Student: The target is a bacterial DsbA oxidoreductase, with this sequence: MIEEYSDFQCPACKQFYPTLKQILQEFPGQVKLVYNDFPLRTIHPNGAAAAEAGQCAFAQDAFWEYHDLLFQRQSVWSPELELDPIFTGYAVELGLDEATFSACLASDSTVASITEDEAEANQASVNSTPTIFVNGERMIGPSYDDLRAKVAEQLGQ

The starting design is a 64-residue minibinder: DFEEELQKRLGKTKDELRIIEENGIYYVGYNDKGKRSLFQFPEELYKKKDYEKAVKIIKKVLKQ

Modelled complex:
């Protein structure tokens, strides 16, 4: 199992997520990735709002598709002040219900889920993104080669 | 459909387990009591509709 603590507004997280996808593809049916929100609130002013948008997509069973859009389009939404129309537009692109998604963004319904992930990160002494744990062993922004070697070792390969 | 049959056999709802296709690559998206998880699903199991082997692999991965 790989547990990831990530921030959608973090440039390093954008660069890292293709590496995680490649690891999952290298080990089909063998490696579970768990995503945890950890927006770096002091340096990334839009990271928490993006995490909330991801939770709103999760409520409509589309977290992973939305996760990929947020990273792929990070340069578009990251500098903006008016995020809700942009994030709702992404939801519409994925065929999600617009009114439900917009209402979710305007509500506090996702805050508890993000706060729970942040509490878990703090308990695990996570203070940067991306941080991952491979069967409980911490790795901070590992290379593909280092991550692949660790995963193969944990699978007895 | 393949997704519905897997959900039925695993006793999972649509909001708990989904098949996600991206450029010919198949993943299982799983919701475990609010935890968002993902793993790659072997393409041949989807194409051959091998439900028994698919269920076994999914159960093994979900126990991680």

Where do they meet?

Tutor: The binder's third strand pairs with the target strand running from Lys32 to Asp37. On the target, this strand is flanked by a helix bearing Lys21, Leu24 and Gln25, a loop from Pro28 to Val31, and a patch of aromatic and acidic residues including Phe58, Asp61, Trp64 and Glu65. All the structures and binding effects here are computed predictions, not measurements. Each mutant is made from the best design so far, the incumbent, and compared with it.

Student: Binder Ser37 rests against target Lys32 and Val34, and its backbone hydrogen-bonds to Trp64. What happens to binding with S37L?

Tutor: It is predicted to stay level. Leucine keeps the Val34 contact and the backbone bond but leaves Lys32, so extra hydrophobic bulk seems to buy little. Serine stays.

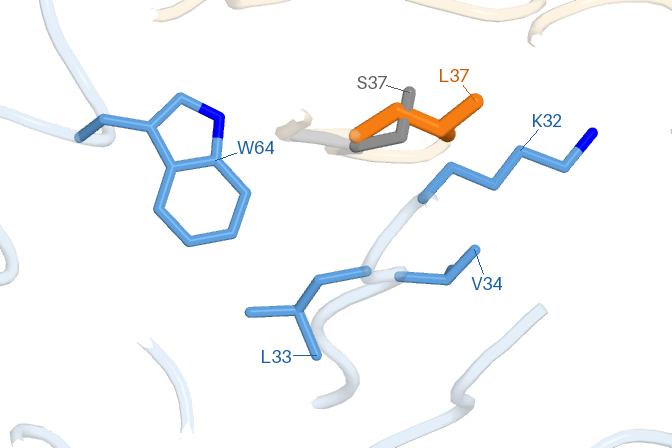
S37L near target Lys32, Val34 and Trp64, with the old side chain gray, the new one orange and target residues blue. Only one of the repeated predictions is pictured each time, with dashes for its possible hydrogen bonds; a bond that most other predictions lack is treated as absent in the text.

Student: Binder Arg18 forms a salt bridge with target Glu65 and a hydrogen bond to Asp61's backbone, while binder Pro42 lies against target Pro28 and Gly29. How does R18N+P42D change affinity?

Tutor: The prediction lowers it. Asn18 keeps the hydrogen bond but cannot supply the salt bridge, and Asp42 finds no lasting partner. Either loss could be responsible.

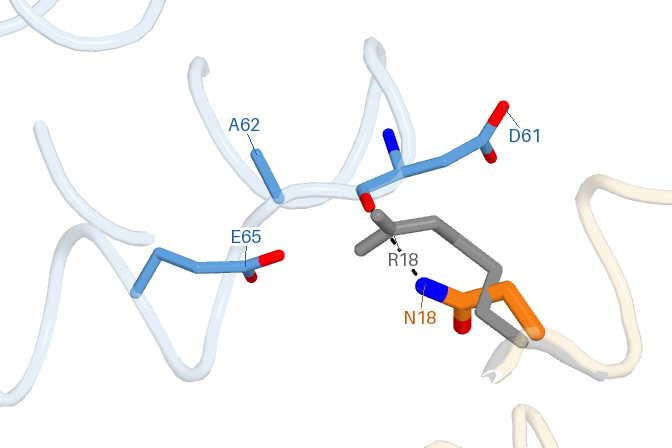
R18N beside target Asp61 and Glu65.

Student: The backbone of binder Leu62 hydrogen-bonds to target Lys32. Does the binder attach better after L62F?

Tutor: No, it is predicted to attach less well. Phe62 only grazes Lys32, and the hydrogen bond is gone. The larger ring may shift the end of this helix out of position.

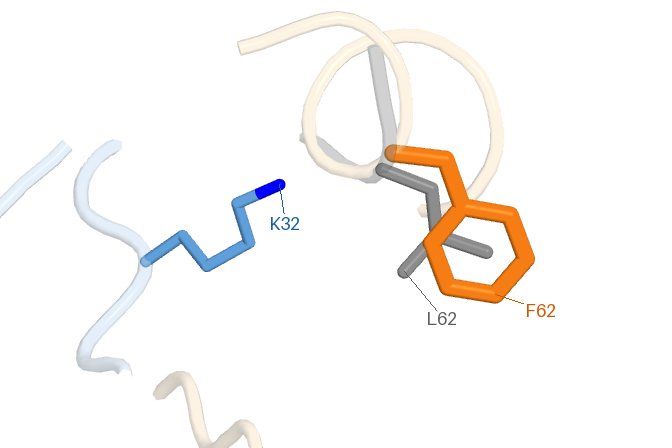
L62F beside target Lys32.

Student: Binder Asp15 only brushes target Asp61. Binder Gln40 touches target Leu24, Gln25 and Pro28, and hydrogen-bonds to the backbones of Gln25 and Gly29. How would a D15Y+Q40I version compare?

Tutor: Its computed affinity is much lower. Tyr15 has no stable contact, and Ile40 loses Pro28 and the bond to Gln25, which a hydrocarbon side chain cannot make. I can't divide the blame between them.

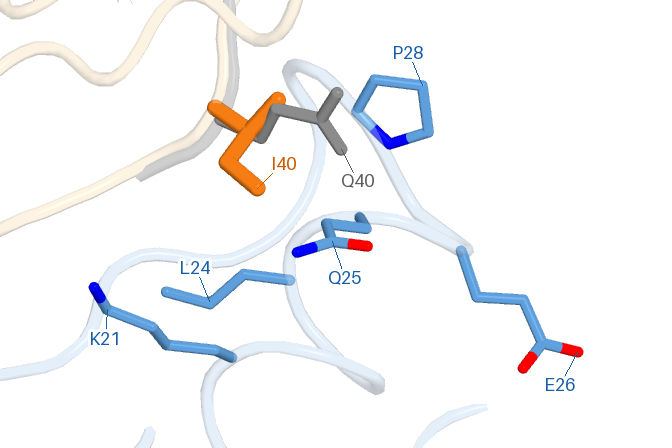
Q40I near target Leu24, Gln25 and Pro28.

Student: Binder Val61 sits against target Gly29 and Lys32, and binder Arg18 holds Asp61 and Glu65. Would R18Q+V61L beat the incumbent?

Tutor: It is predicted to fall far short. Gln18 merely leans on Asp61, with no salt bridge or hydrogen bond. Leu61 spreads along the target's Gly29 to Val31, and its backbone bonds to Lys32 in place of binder Leu62's. The lost charge pair or the rearranged helix end could explain it.

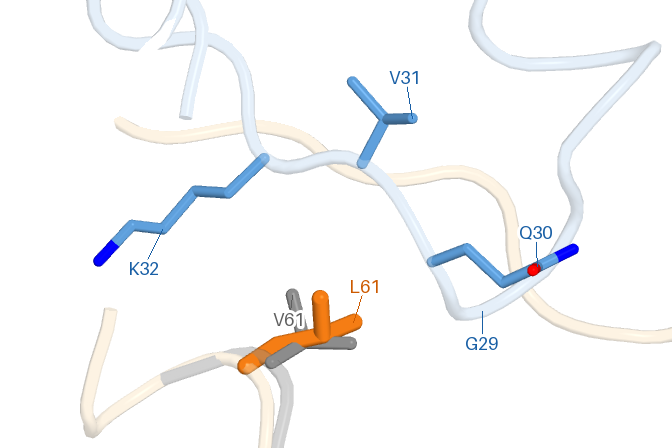
V61L against target Gly29, Gln30, Val31 and Lys32.

Student: Back to binder Ser37, beside target Lys32 and Val34. Briefly, S37E and binding?

Tutor: A predicted improvement, making this the new incumbent. Glu37 preserves serine's contacts and adds a salt bridge to Lys32. Since leucine brings no gain here, the negative charge probably matters more than size.

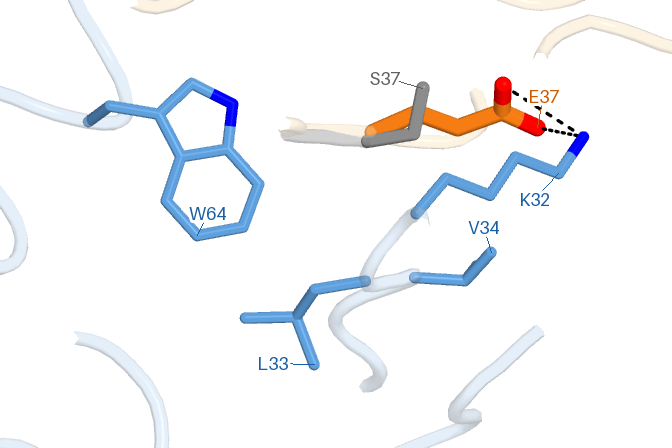
S37E near target Lys32, Val34 and Trp64.

Student: In this incumbent, binder Leu62 just grazes target Lys32, and binder Lys63 has no regular partner. What happens with L62E+K63W?

Tutor: Predicted binding deteriorates sharply. The complex has no reliable modelled arrangement, so there are no new contacts to interpret. Replacing leucine with a charged residue might unsettle the binder's own helix packing, but that is conjecture.

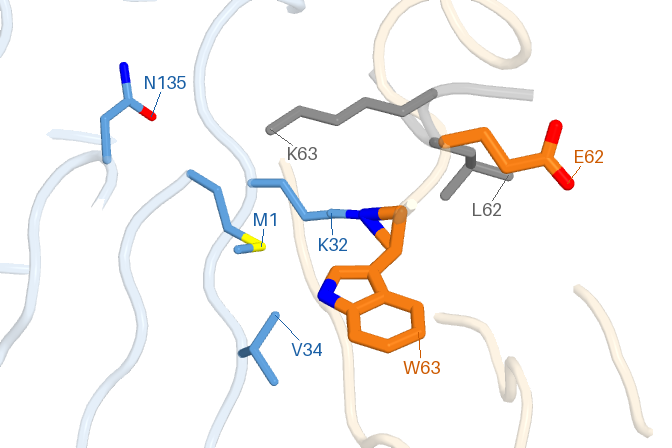
L62E+K63W with target Met1, Lys32, Val34 and Asn135.

Student: Binder Phe39 and Val61 both lean on target Lys32, and Val61 also meets target Gly29. How does F39Y+V61N change affinity?

Tutor: It falls steeply in the prediction, and the binder cannot be placed with confidence. Both substitutions add polar groups to hydrophobic positions, which may be costly where water is excluded, though neither is tested alone.

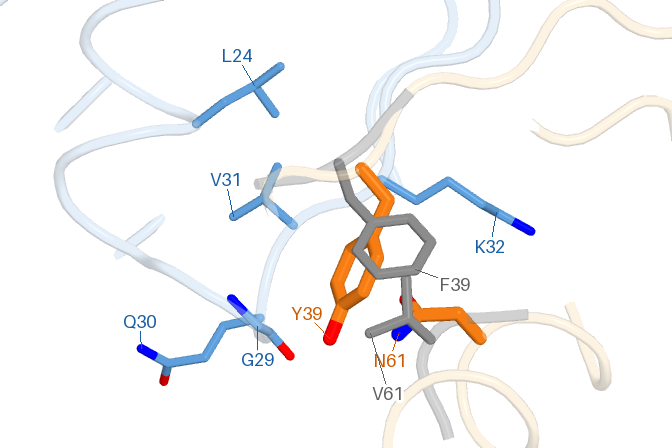
F39Y+V61N near target Leu24 and Gly29 through Lys32.

Student: Binder Glu37 pairs with target Lys32 and touches Val34. Does the binder attach better after E37A?

Tutor: No, it is expected to attach far less well. Ala37 still touches Lys32 and keeps the backbone bond to Trp64, but loses the salt bridge and the Val34 contact. This lone substitution supports the idea that the glutamate side chain does real work.

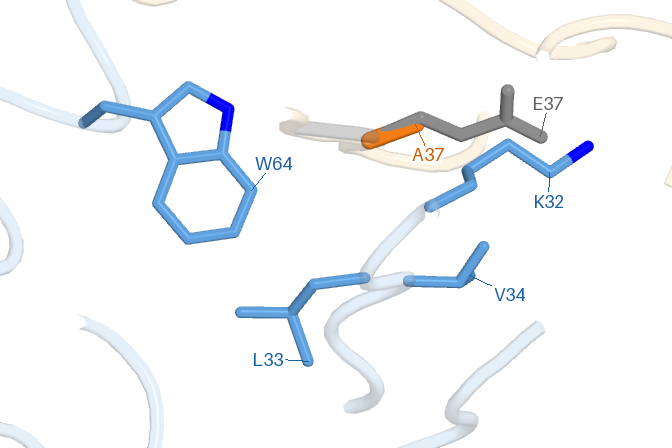
E37A near target Lys32, Val34 and Trp64.

Student: Binder Lys56 has no persistent contact with the target. How would a version differing only by K56E compare?

Tutor: Its predicted affinity is comparable. Glu56 makes no lasting contact either, which is probably why a charge reversal is tolerated. The incumbent keeps lysine.

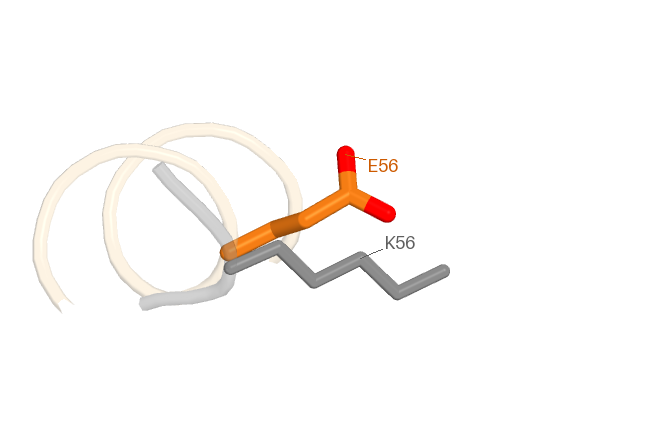
K56E, with no target residue close enough to draw.

Student: Binder Ile25 touches target Gln25, while binder Glu43 has no steady partner. Would I25L+E43A beat the incumbent?

Tutor: Probably not, as they are modelled about even. Leu25 makes the same contact and Ala43 stays clear, so both look conservative for the interface. Binder Gln40 loses its bond to Gln25 without evident cost. Neither substitution is kept.

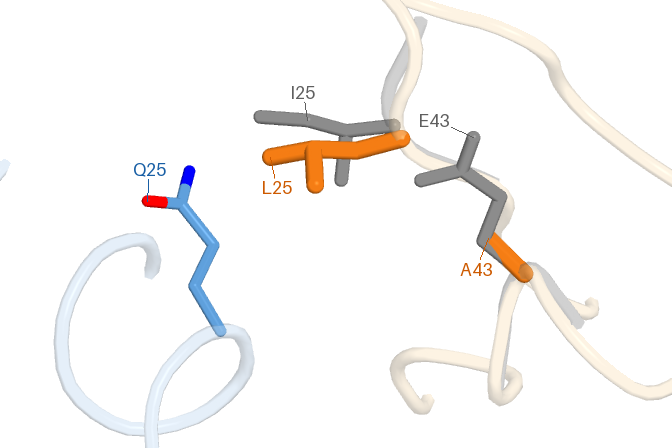
I25L+E43A, with target Gln25 drawn.

Student: Binder Gly29 hardly reaches target Trp64, and binder Phe41 makes no consistent target contact. G29A+F41L and binding?

Tutor: The prediction improves, and both substitutions join the incumbent. Ala29 still only brushes Trp64 and Leu41 stays off the target, so the contacts don't explain the gain. Alanine generally suits a strand better than glycine, and the binder's core may fit together better, but neither substitution can be credited alone.

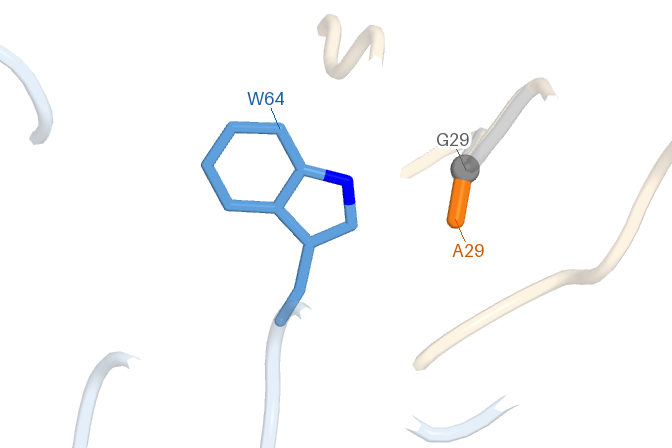
G29A near target Trp64.

Student: Binder Tyr27 lies over target Lys21 and Leu24 and hydrogen-bonds to Gln25. Binder Leu62's backbone now bonds to Lys32. What happens with Y27T+L62Q?

Tutor: Binding is predicted to deteriorate. Thr27 loses its hold on the target helix, while Gln62 keeps the backbone bond. Threonine is probably too short to replace the ring, but binder Phe39 also leaves Lys32, and the glutamine may contribute.

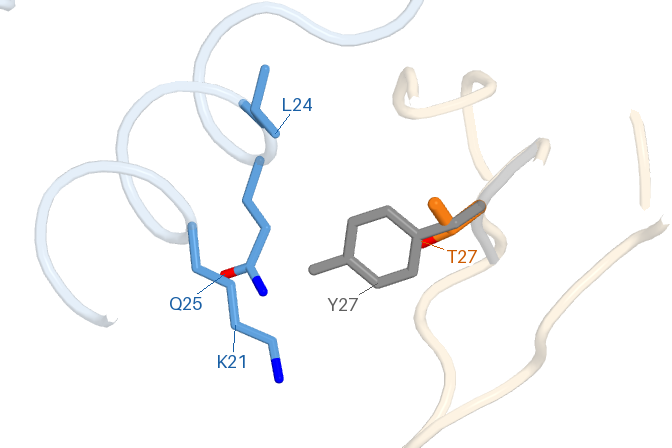
Y27T near target Lys21, Leu24 and Gln25.

Student: Binder Lys14 skims target Asp61, and binder Asp15 sits near that same negative charge. How does K14E+D15L change affinity?

Tutor: It lowers the computed affinity greatly. Neither new residue holds a target contact, and the small contact changes hardly explain so large a drop. Both mutants that replace Asp15 fare much worse, so it might support the binder's loop, although each carries another substitution.

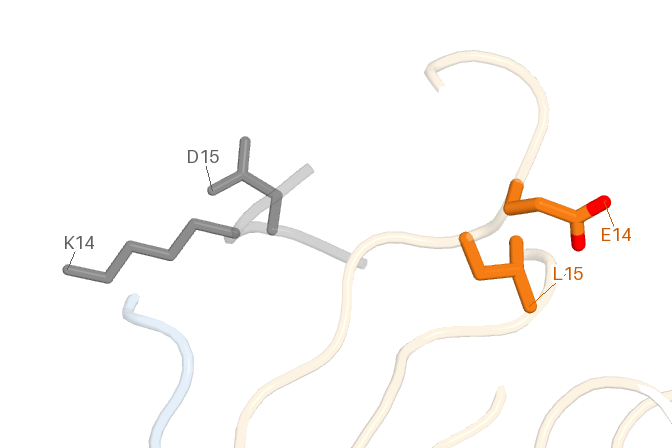
K14E+D15L, with the old binder laid onto the new pose and no target residue close enough to draw.

Student: Binder Glu22 makes a salt bridge with target Lys21 but lies near the negative Asp68. Binder Gln40 touches target Gln25, Pro28 and Gly29. Does the binder attach better after E22M+Q40E?

Tutor: No, the prediction is about as before. Met22 settles against target Trp64 and Glu65, and Glu40 keeps glutamine's contacts. New packing and relief from repulsion may offset the lost salt bridge. The incumbent stands.

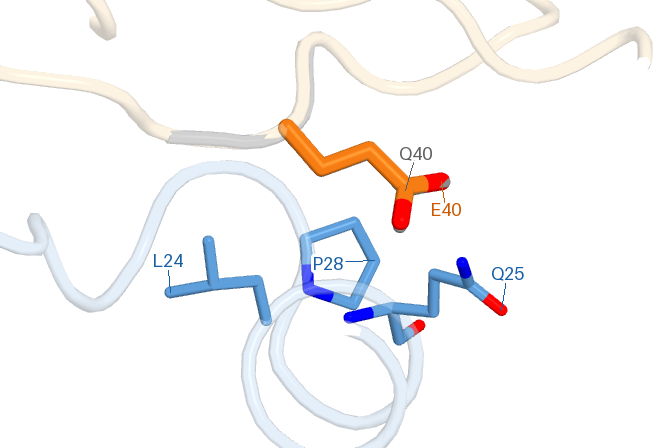
Q40E near target Leu24, Gln25 and Pro28.

Student: Binder Lys35 touches target Val34, hydrogen-bonds to Asn36 and forms salt bridges with Asp117 and Glu120. Binder Ile25 rests on target Gln25. How would I25A+K35G compare?

Tutor: Its predicted affinity is lower. Ala25 no longer holds Gln25, and Gly35 only brushes target Phe58. Losing a positive charge beside those acids is a plausible cause, as are a floppier strand and the missing isoleucine.

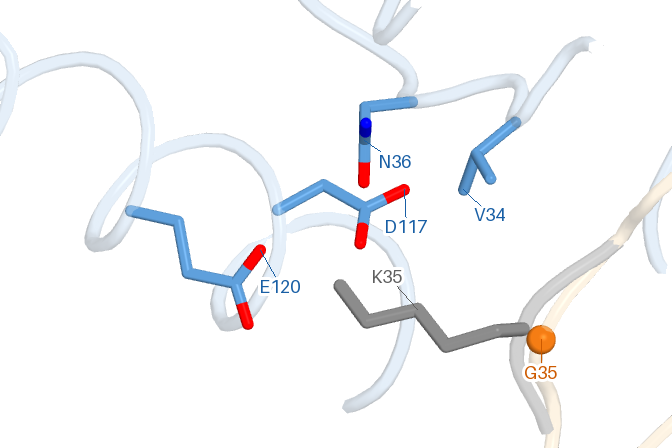
K35G near target Val34, Asn36, Asp117 and Glu120.

Student: Binder Arg36 bonds to target Tyr35's backbone, forms salt bridges with Asp37 and Asp117, and lies against Phe58, Phe63 and Trp64. Binder Arg18 still grips Asp61 and Glu65. Would R18F+R36V beat the incumbent?

Tutor: It is expected to fall short. Val36 retains the strand pairing and aromatic contacts, and Phe18 rests on Asp61, but the salt bridges and side-chain hydrogen bonds of both arginines vanish. Hydrophobic packing apparently cannot make up for them on this acidic surface.

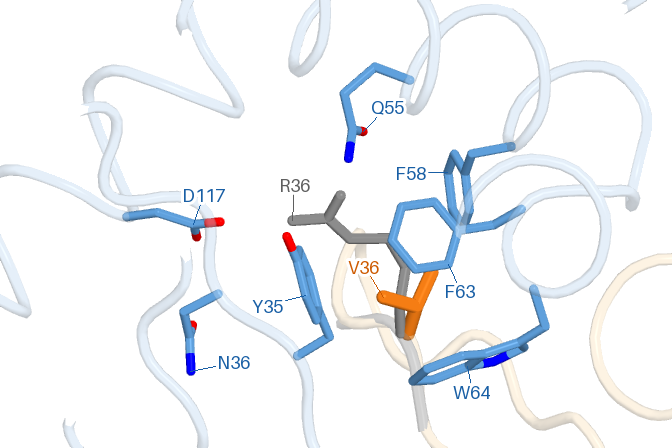
R36V among target Tyr35, Phe58, Phe63, Trp64 and Asp117.

Student: Binder Gln40 touches target Gln25 and Pro28 and bonds to the backbones of Gln25 and Gly29. Binder Ile57 also meets target Gly29. Briefly, Q40A+I57T and binding?

Tutor: It improves in the prediction, giving a new incumbent. Ala40 lets go of Gln25 but keeps Pro28 and the backbone pairing, and Thr57 still meets Gly29. Binder Tyr27 shifts its packing from Leu24 to Gln25, and binder Leu38 gains Lys21. Smaller side chains may let the surfaces settle together, but the credit belongs to the pair.

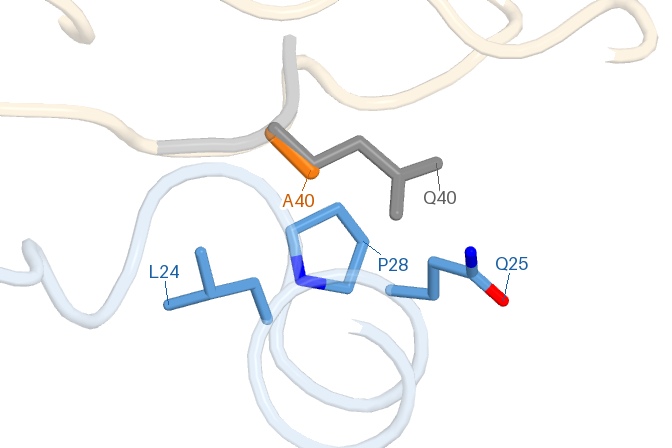
Q40A near target Leu24, Gln25 and Pro28.

Student: Which design is best overall?

Tutor: That one, carrying G29A+S37E+Q40A+F41L+I57T. It is predicted to bind far better than the start, with a confidently modelled interface: DFEEELQKRLGKTKDELRIIEENGIYYVAYNDKGKRELFALPEELYKKKDYEKAVKTIKKVLKQ

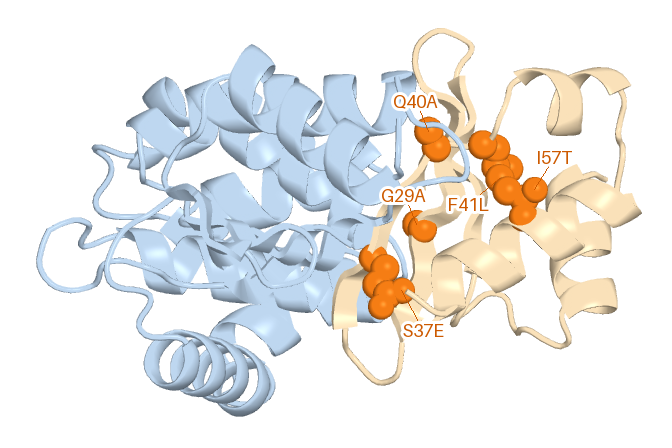
The final complex, with the target pale blue, the binder pale orange and side chains that differ from the start as orange spheres.

Student: What does this target want from a binder?

Tutor: The predictions favor a strand whose backbone, at binder positions 36, 38 and 40, pairs with target Tyr35, Leu33 and Gly29, with charges matched along it. The clearest preference is glutamate at binder 37, facing target Lys32. Positive residues at binder 18, 35 and 36 suit the target's acids, though that evidence comes from paired substitutions.

Around this strand, the favored design keeps binder Ile20 and Leu38 against target Trp64, and binder Tyr27 and Ile25 against the target helix, with leucine apparently acceptable at 25. Binder Phe39, Val61 and Leu62 remain near target Lys32. Alanine at 29 with leucine at 41 is favored as a pair, as is alanine at 40 with threonine at 57.

The predictions argue against cutting Glu37 back to alanine or putting phenylalanine at 62. Less certainly, they discourage stripping the positive charges, shortening Tyr27, replacing Asp15, or making binder positions 39, 61 and 62 more polar.